The nanobody covered a surface of SsgG, a protein from Streptomyces sp. NRRL F-5122, made mostly of β-strands rich in aliphatic and aromatic side chains, along with a few loop residues. All structures and binding outcomes described here were estimated by computation, and none has been measured.

Target sequence: MGYPDLELNVCLTLAVTSDLQVRVPARFSYVCADPYAVQVSFHITSDRVVQWTFARELLDQGMTAATGIGDVRIAPIQPSLGRHFSIELKSPDGFARLEGPVAPIRAWIAKTHEAVPTGSETALLDLDRFLEERSGR

Starting nanobody sequence: QVQLQESGGGLVQAGGSLRLSCAGSGRLDSIFIVAWFRQAPGKEREFVSSIRFDDGKKVYRDSVKGRFTIARDNAANAVYLQMNSLKPEDTAVYYCAAIGIDSLLVYWGQGTQVTVSS

Modelled complex:
Amino acid sequence: MGYPDLELNVCLTLAVTSDLQVRVPARFSYVCADPYAVQVSFHITSDRVVQWTFARELLDQGMTAATGIGDVRIAPIQPSLGRHFSIELKSPDGFARLEGPVAPIRAWIAKTHEAVPTGSETALLDLDRFLEERSGR
Amino acid sequence: QVQLQESGGGLVQAGGSLRLSCAGSGRLDSIFIVAWFRQAPGKEREFVSSIRFDDGKKVYRDSVKGRFTIARDNAANAVYLQMNSLKPEDTAVYYCAAIGIDSLLVYWGQGTQVTVSS
């Protein structure tokens, strides 16, 4: 039993400073077989892709309130306006701030919840195991 | 670990020239953009110039166009900022920043002081 892949293409902005901002096409991907995670592919050039994996819950909560501990933090930029969000990525020697629109991300996350509701993630994995055990007959 | 190091700063008379260098420690196999910024005392850090490695596109702050030239040294994986016709208002700490093509992370150098006396 398979579930469809869900994809969203959106252009994010890498905000180096207020004076230097770089457009970064991004693809968000959700696969029901890995129900807790969202993958984001950042297309820096025509032949180079950077991939980060986020918890679905981190991305979801980050659209409305500052969320995350450690290397990944996601937050709305002006919560009262609710139009844009930031993703901050950290390492010991580097830092990135990416900005993007809230509305398409929230709409896309809602589609992931239609496919795999919150609280049902483990049940889907258990169902797949159950079906495999039955098909082994 | 990636570390950037600036060099070439110093004291120079107005009308003079300096050449700043930005180099990474170890081997930086992929760089997407290198940019120069500067910060004078009591002022915000401001963009000076950038070079994009995939197409060679160069950008300059208007106040430095025609006086400053950014260039890449492919063999050294380093970037230079040639600063000609220097003015007292160019006095600042100059910082380089690099964006890694494999990470999206921005790496900053420590800064090098440029002082232009009248």
């Amino acid at each position: 039993m398979g579930y469809p892949d869900l994809e969203l293409n959106v252009c994010l902005t890498l905000a180096v400073t207020s004076d230097l901002q770089v457009r970064v096409p991004a693809r968000f991907s959700y696969v029901c077989a890995d129900p807790y995670a969202v993958q984001v592919s950042f297309h820096i050039t025509s032949d180079r892709v950077v991939q980060w994996t986020f918890a679905r819950e981190l991305l979801d909560q980050g659209m409305t309130a500052a969320t995350g501990i450690g290397d990944v933090r996601i937050a709305p930029i002006q919560p009262s306006l609710g139009r844009h969000f930031s993703i901050e990525l950290k390492s010991p020697d580097g830092f990135a701030r990416l900005e993007g629109p809230v509305a398409p991300i929230r709409a896309w996350i809602a589609k992931t919840h239609e496919a795999v509701p919150t609280g049902s993630e483990t049940a889907l994995l258990d169902l797949d195991r159950f079906l495999e055990e039955r098909s082994g007959r | 670990q990636v570390q950037l190091q600036e060099s070439g700063g110093g004291l120079v008379q107005a009308g003079g020239s300096l050449r700043l260098s930005c180099a990474g420690s170890g081997r930086l196999d992929s760089i997407f953009i290198v940019a120069w910024f500067r910060q004078a005392p009591g002022k915000e850090r401001e963009f000076v110039s950038s070079i994009r490695f995939d197409d060679g596109k160069k950008v300059y702050r208007d106040s430095v166009k025609g006086r400053f030239t950014i260039a890449r040294d492919n063999a050294a994986n380093a970037v230079y900022l040639q600063m000609n016709s220097l003015k007292p208002e160019d006095t600042a700490v100059y910082y380089c920043a690099a964006i890694g093509i494999d990470s999206l992370l921005v790496y900053w150098g420590q800064g090098t002081q440029v002082t232009v006396s009248s």

Residues are numbered sequentially along each chain, without an antibody numbering scheme. Every swap was made in the nanobody, and each design was built on and compared with the best design so far, initially the starting sequence.

The first swap was I to H at position 101, a CDR3 residue that lay against the target's I44 and R48. Predicted affinity decreased. Histidine kept both neighbors, though the nanobody's V2 lost a backbone hydrogen bond to target D93. A polar ring may have suited these neighbors less well than an aliphatic chain.

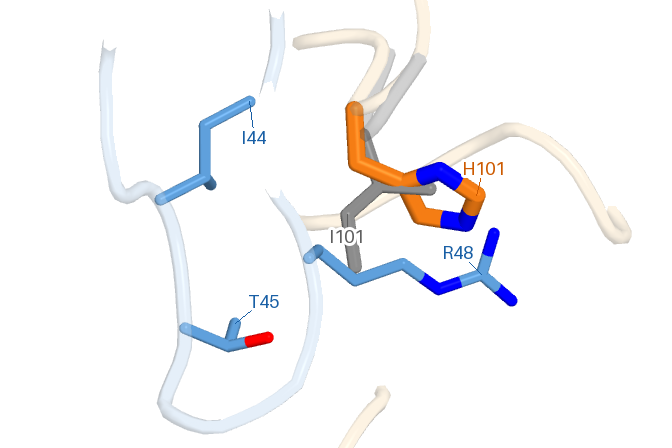
I to H at position 101, with the old side chain in gray, the new one in orange and target I44, T45 and R48 in blue. Throughout, dashed lines are the polar contacts of just the one model drawn; the text goes by what most predictions agree on, which may be fewer bonds.

The next design combined S to G at position 103 with L to K at position 105, both in CDR3. The serine grazed target V50 and W52, while the leucine rested on L89, G94 and F95. The pair ranked far lower, and no reliable binding arrangement emerged. Either a charge on that nonpolar patch or a more flexible loop could have been responsible.

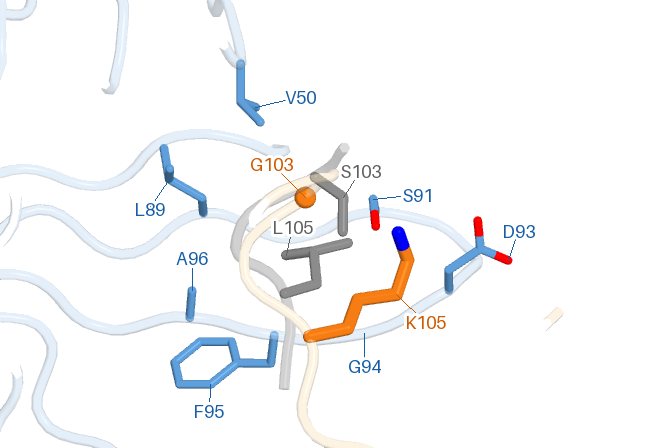
S to G at position 103 and L to K at position 105, with target V50, L89, G94 and F95.

CDR3 residue I99 sat against the target's L14 and V16. With I to W at position 99, the nanobody was expected to be a much weaker binder. It could not be placed with confidence, perhaps because the large indole ring lacked room.

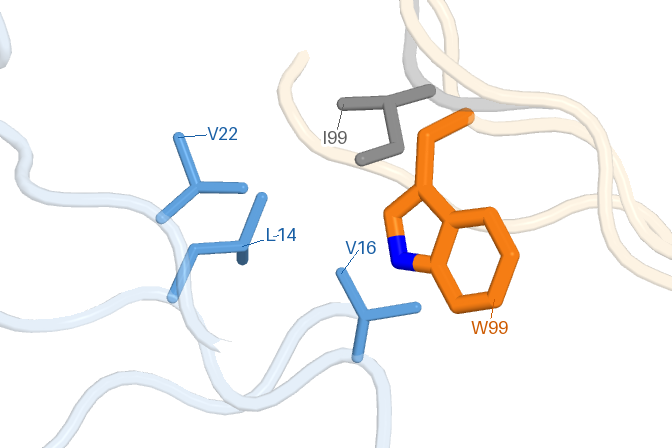
I to W at position 99, near target L14, V16 and V22.

L to Y at position 105 altered the contact with target L89, G94 and F95, and was expected to reduce affinity. Tyrosine retained these partners and also reached S91 and A96, so more contact did not mean a better fit. Its rigid ring or hydroxyl may have been awkward here.

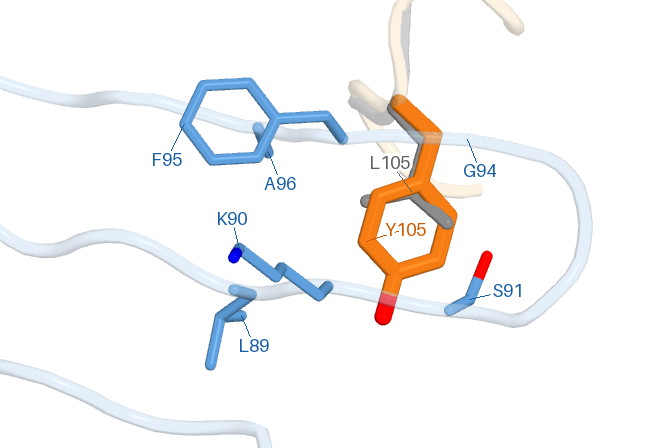
L to Y at position 105, with target L89, S91, G94, F95 and A96.

In CDR1, S to R at position 30 was paired with F to S at position 32. The serine had no lasting contact, whereas the phenylalanine covered target V22, I44 and T45. Predicted affinity fell sharply, leaving the binding arrangement uncertain. Removing the aromatic ring was a plausible cause, although the arginine was never tested alone.

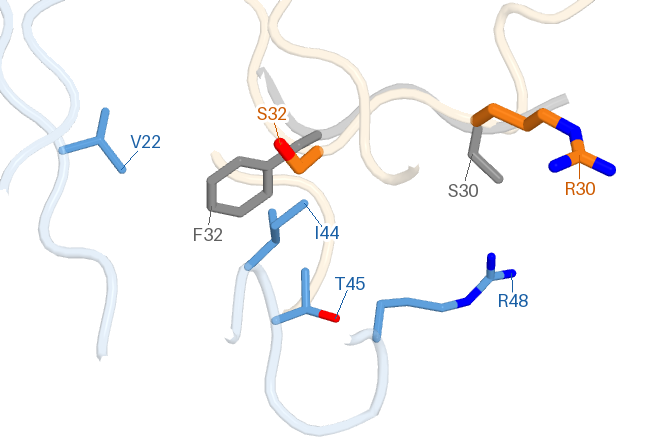
S to R at position 30 and F to S at position 32, with target V22, I44, T45 and R48.

Another design joined A to L at position 35, in CDR1, with I to V at position 99. The alanine just reached target L20, and the isoleucine met L14 and V16. This design ranked far lower and yielded no dependable model of the complex. Crowding at 35, a gap at 99 or both might explain it.

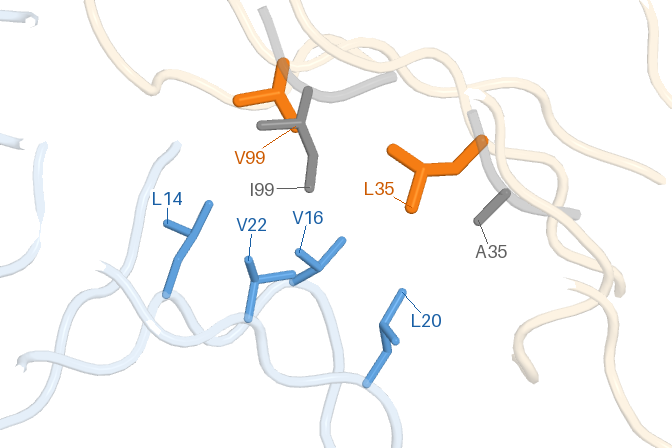
A to L at position 35 and I to V at position 99, with target L14, V16, L20 and V22.

Y to F at position 107 removed the hydroxyl from a CDR3 ring lying on target D93 and G94. Predicted affinity was essentially unchanged. Phenylalanine kept both contacts, suggesting that the ring was sufficient. The nanobody's V2 again lost its hydrogen bond, which therefore seemed to matter little.

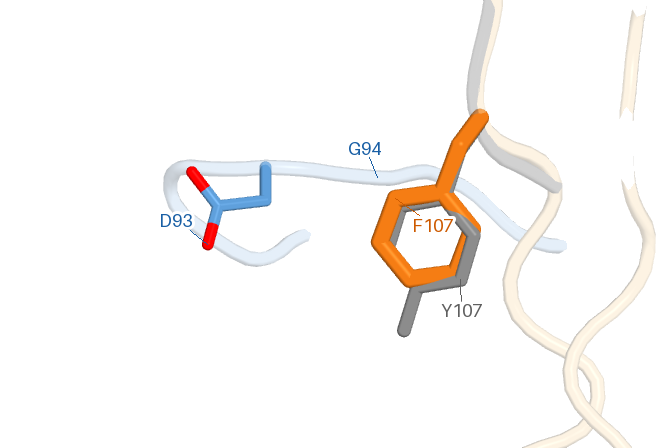
Y to F at position 107, beside target D93 and G94.

In CDR2, D54 touched the target's T45. The design with D to S at position 54 ranked about the same and was not kept. Serine made no persistent contact, so this interaction was probably dispensable.

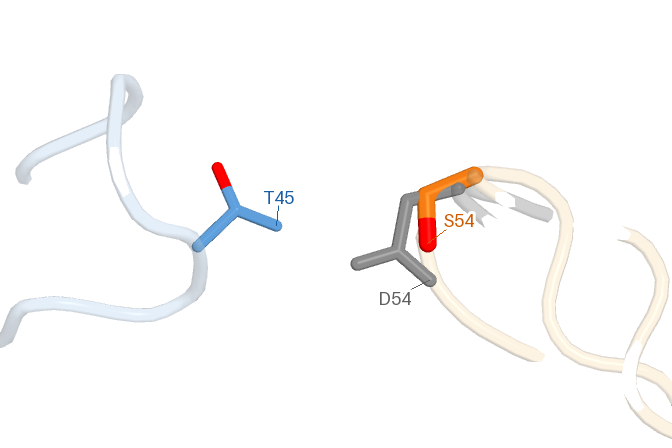
D to S at position 54, beside target T45.

L to E at position 104 came with L to F at position 105. The first of these CDR3 leucines nestled among target F42, I44 and L98, and the second lay on L89, G94 and F95. A much weaker binder was expected, with no trustworthy placement on the target. Burying a carboxylate among nonpolar residues would be costly, though the new ring may also have contributed.

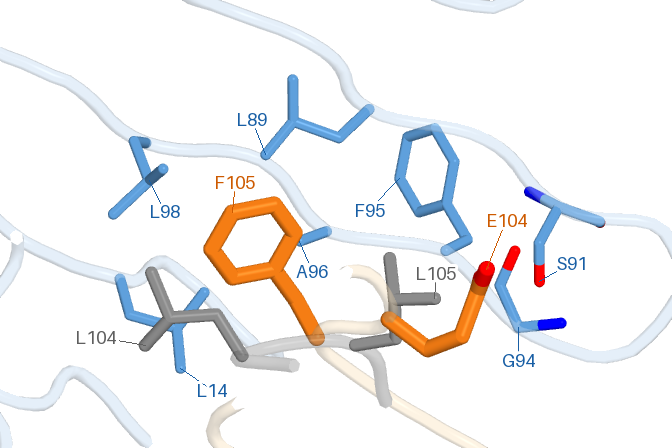
L to E at position 104 and L to F at position 105, laid onto the earlier design's pose, with target L89, G94, F95 and L98.

A to G at position 35 deleted the methyl group that brushed target L20. Predicted affinity decreased. Glycine had no steady partner, and its flexibility may also have loosened the nanobody's own structure.

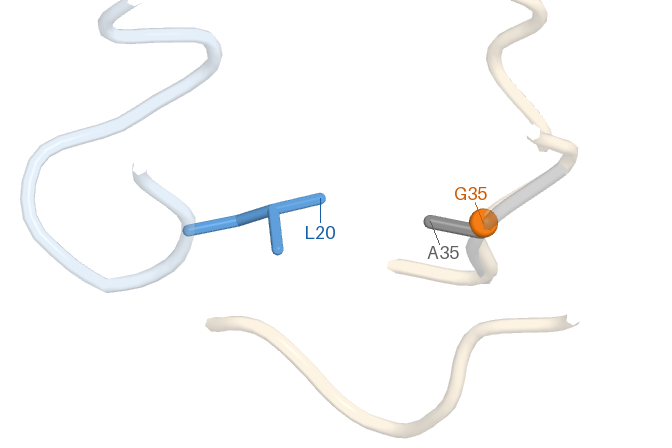
A to G at position 35, near target L20.

The following design carried L to N at position 104, facing target F42, I44 and L98, and L to I at position 105, facing L89, G94 and F95. Together they were expected to reduce affinity greatly, and the complex could not be modelled reliably. An amide would likely find few hydrogen-bond partners in the hydrophobic pocket, but the altered branching at 105 could not be excluded as a cause.

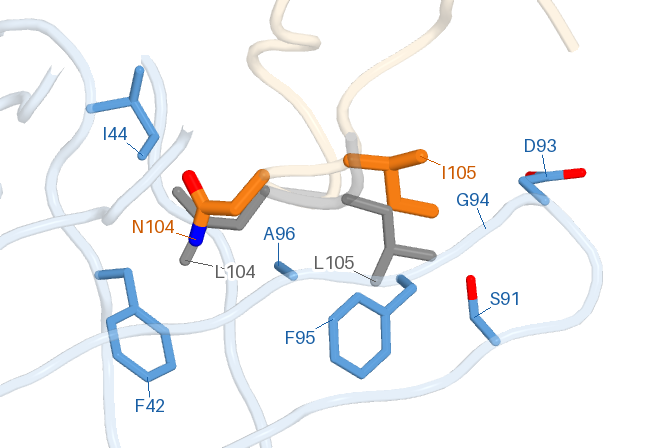
L to N at position 104 and L to I at position 105, with target F42, I44, G94 and F95.

S to Y at position 103, on the fringe of target V50 and W52, was combined with Y to F at position 107, over D93 and G94. The design ranked lower. The new tyrosine only skimmed V50, W52, L89 and A96, while the phenylalanine held its contacts. The nanobody's F32 lost target T45, and its V2 lost the bond to D93. Since the swap at 107 had been neutral alone, bulk at 103 was the likelier cause.

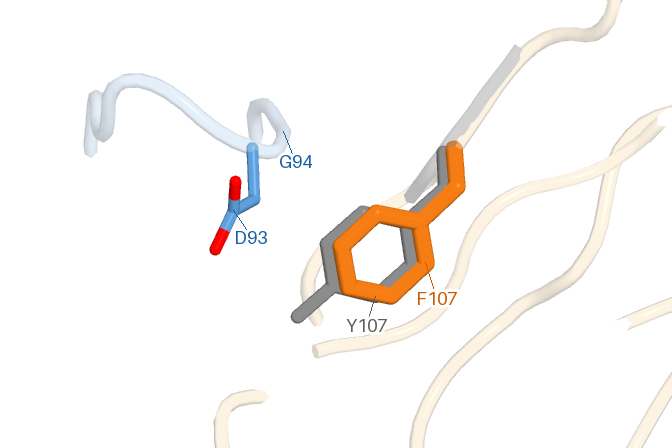
Y to F at position 107, with target D93 and G94.

I to L at position 101, against target I44 and R48, was tried with V to I at position 106. This CDR3 valine touched target V16 and formed a backbone-to-backbone hydrogen bond with F95. Predicted affinity dropped steeply. Both new residues preserved their contacts, but in the nanobody's framework F47 lost its backbone hydrogen bond to target D19, and W108 parted from T17. Small changes in shape may have shifted how the whole nanobody sat.

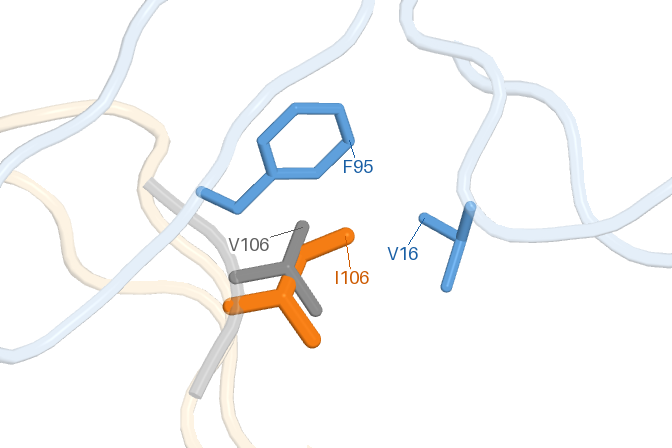
V to I at position 106, with target V16 and F95.

Next came A to Y at position 35, close to target L20, with D to W at position 102, a CDR3 residue that formed a salt bridge with target R48. The result was expected to be a weaker binder. Tyrosine pressed on V16 and L20 and the nanobody's L105 gained A96, but tryptophan merely grazed V50, and the salt bridge was gone. The nanobody's F47 also left target D19, its I99 left V16, and its E44 approached the like-charged D19. The lost charge pair and this rearrangement probably outweighed the added packing.

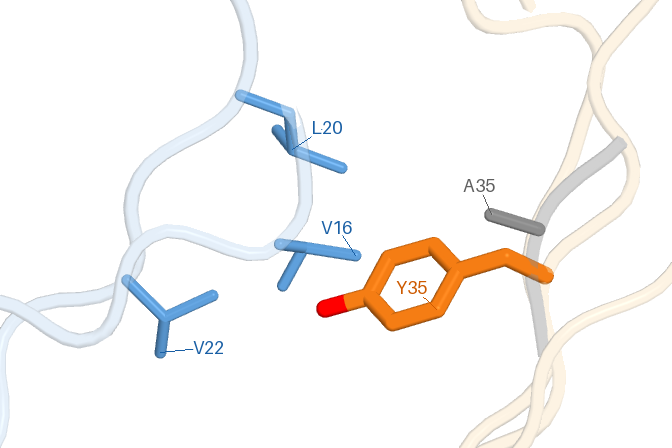
A to Y at position 35, with target V16, L20 and V22.

F to W at position 32 and L to F at position 104 enlarged the side chains on target V22, I44 and T45 and on F42, I44 and L98, respectively. Predicted affinity stayed about level, and neither swap was kept. Tryptophan traded T45 for V24, and phenylalanine added L14, V24 and W52. Both sites appeared to tolerate larger nonpolar groups, although opposing effects could have cancelled.

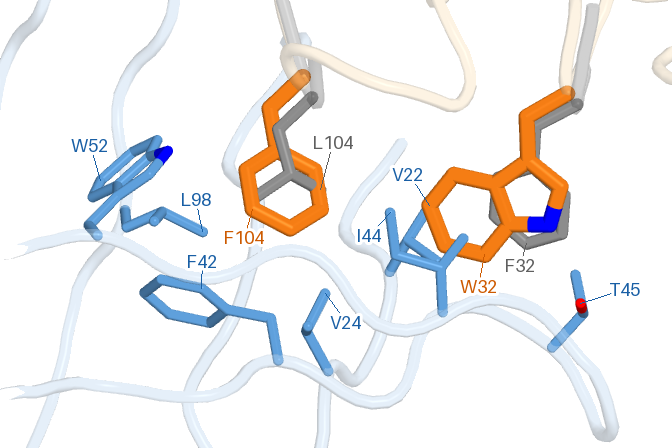
F to W at position 32 and L to F at position 104, with target V22, V24, F42, I44, W52 and L98.

L to I at position 104 reshaped the side chain among target F42, I44 and L98. This swap was expected to enhance affinity, and the design became the best so far. Isoleucine kept those partners and added V24, while the neighboring L105 gained target A96. Branching nearer the backbone may have fitted the pocket better without adding bulk.

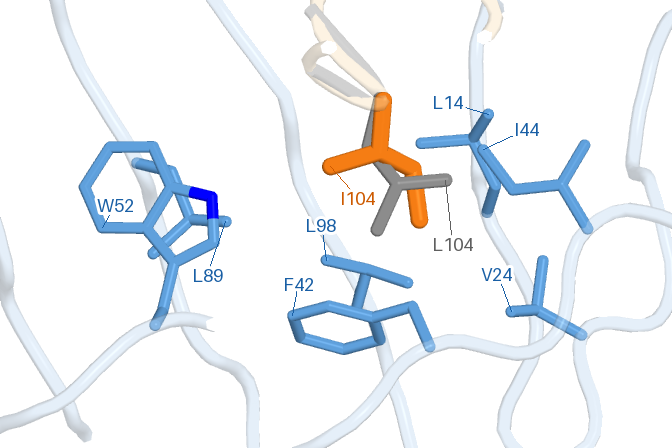
L to I at position 104, with target V24, F42, I44 and L98.

On this background, D to S at position 54 accompanied S to D at position 103. The old residues made only glancing contact, with target T45 and with V50 and W52, respectively. Predicted affinity increased, and both swaps were carried forward. S54 still brushed T45, and D103 formed a backbone hydrogen bond with target W52, although the nanobody's I104 lost L98. Because the swap at 54 had earlier been neutral, the aspartate probably supplied the gain, perhaps by anchoring the loop.

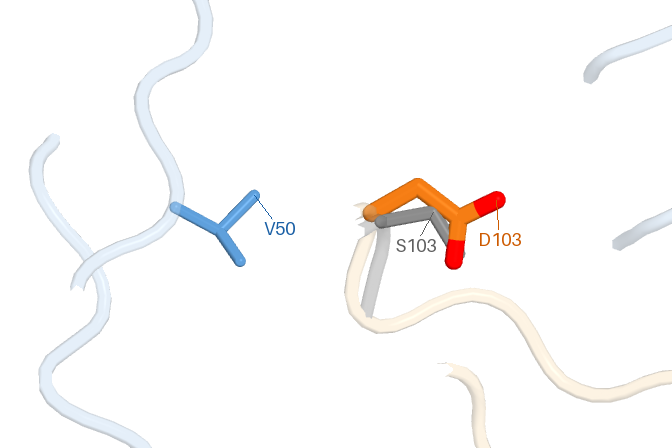
S to D at position 103, near target V50.

S to N at position 30, which had no regular partner, was then paired with I to L at position 101, now touching only target R48. The design ranked about the same and was set aside. Asparagine stayed clear of the target, and leucine kept R48. This tolerance suggested that I106 had caused the earlier steep drop, although the backgrounds differed.

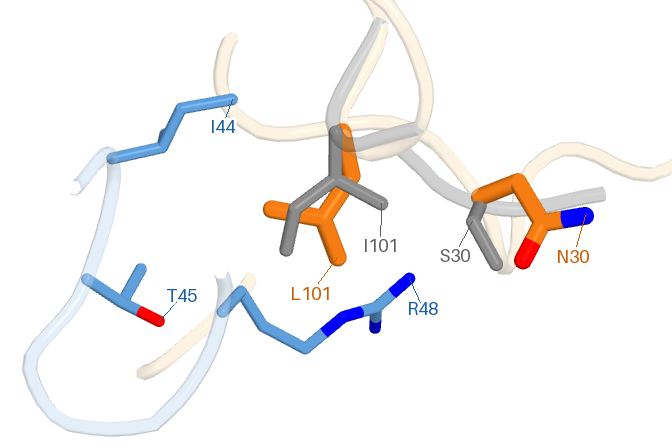
S to N at position 30 and I to L at position 101, with target I44, T45 and R48.

The best design overall carried D to S at position 54, S to D at position 103 and L to I at position 104. It ranked far higher than the start, and its interface was predicted with confidence.

Final nanobody sequence: QVQLQESGGGLVQAGGSLRLSCAGSGRLDSIFIVAWFRQAPGKEREFVSSIRFSDGKKVYRDSVKGRFTIARDNAANAVYLQMNSLKPEDTAVYYCAAIGIDDILVYWGQGTQVTVSS

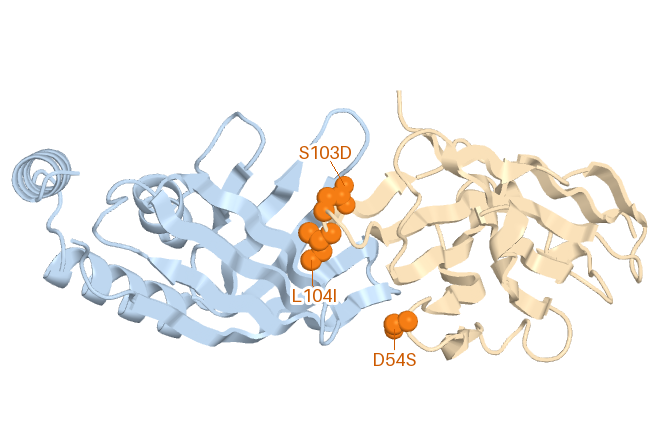
The final complex, with the target in pale blue, the nanobody in pale orange and the changed side chains as orange spheres.

For this target, the predictions favored an interface carried by a largely hydrophobic CDR3: isoleucine at 99 against target L14 and V16, an aliphatic residue at 101, isoleucine at 104 among V24, F42 and I44, leucine at 105 across L89 and F95, valine at 106 bonded to the F95 backbone, and an aromatic ring at 107. They favored aspartates at 102 and 103, which paired with target R48 and W52. Outside CDR3, they supported an aromatic residue at 32 and alanine at 35, with framework F37, F47 and W108 covering the target's V16, T17, D19 and L20. They argued against extra bulk at 99, 103 and 105 and, less certainly because the swaps came in pairs, against enlarging 106, removing the salt bridge, or placing polar or charged side chains at 32, 104 and 105.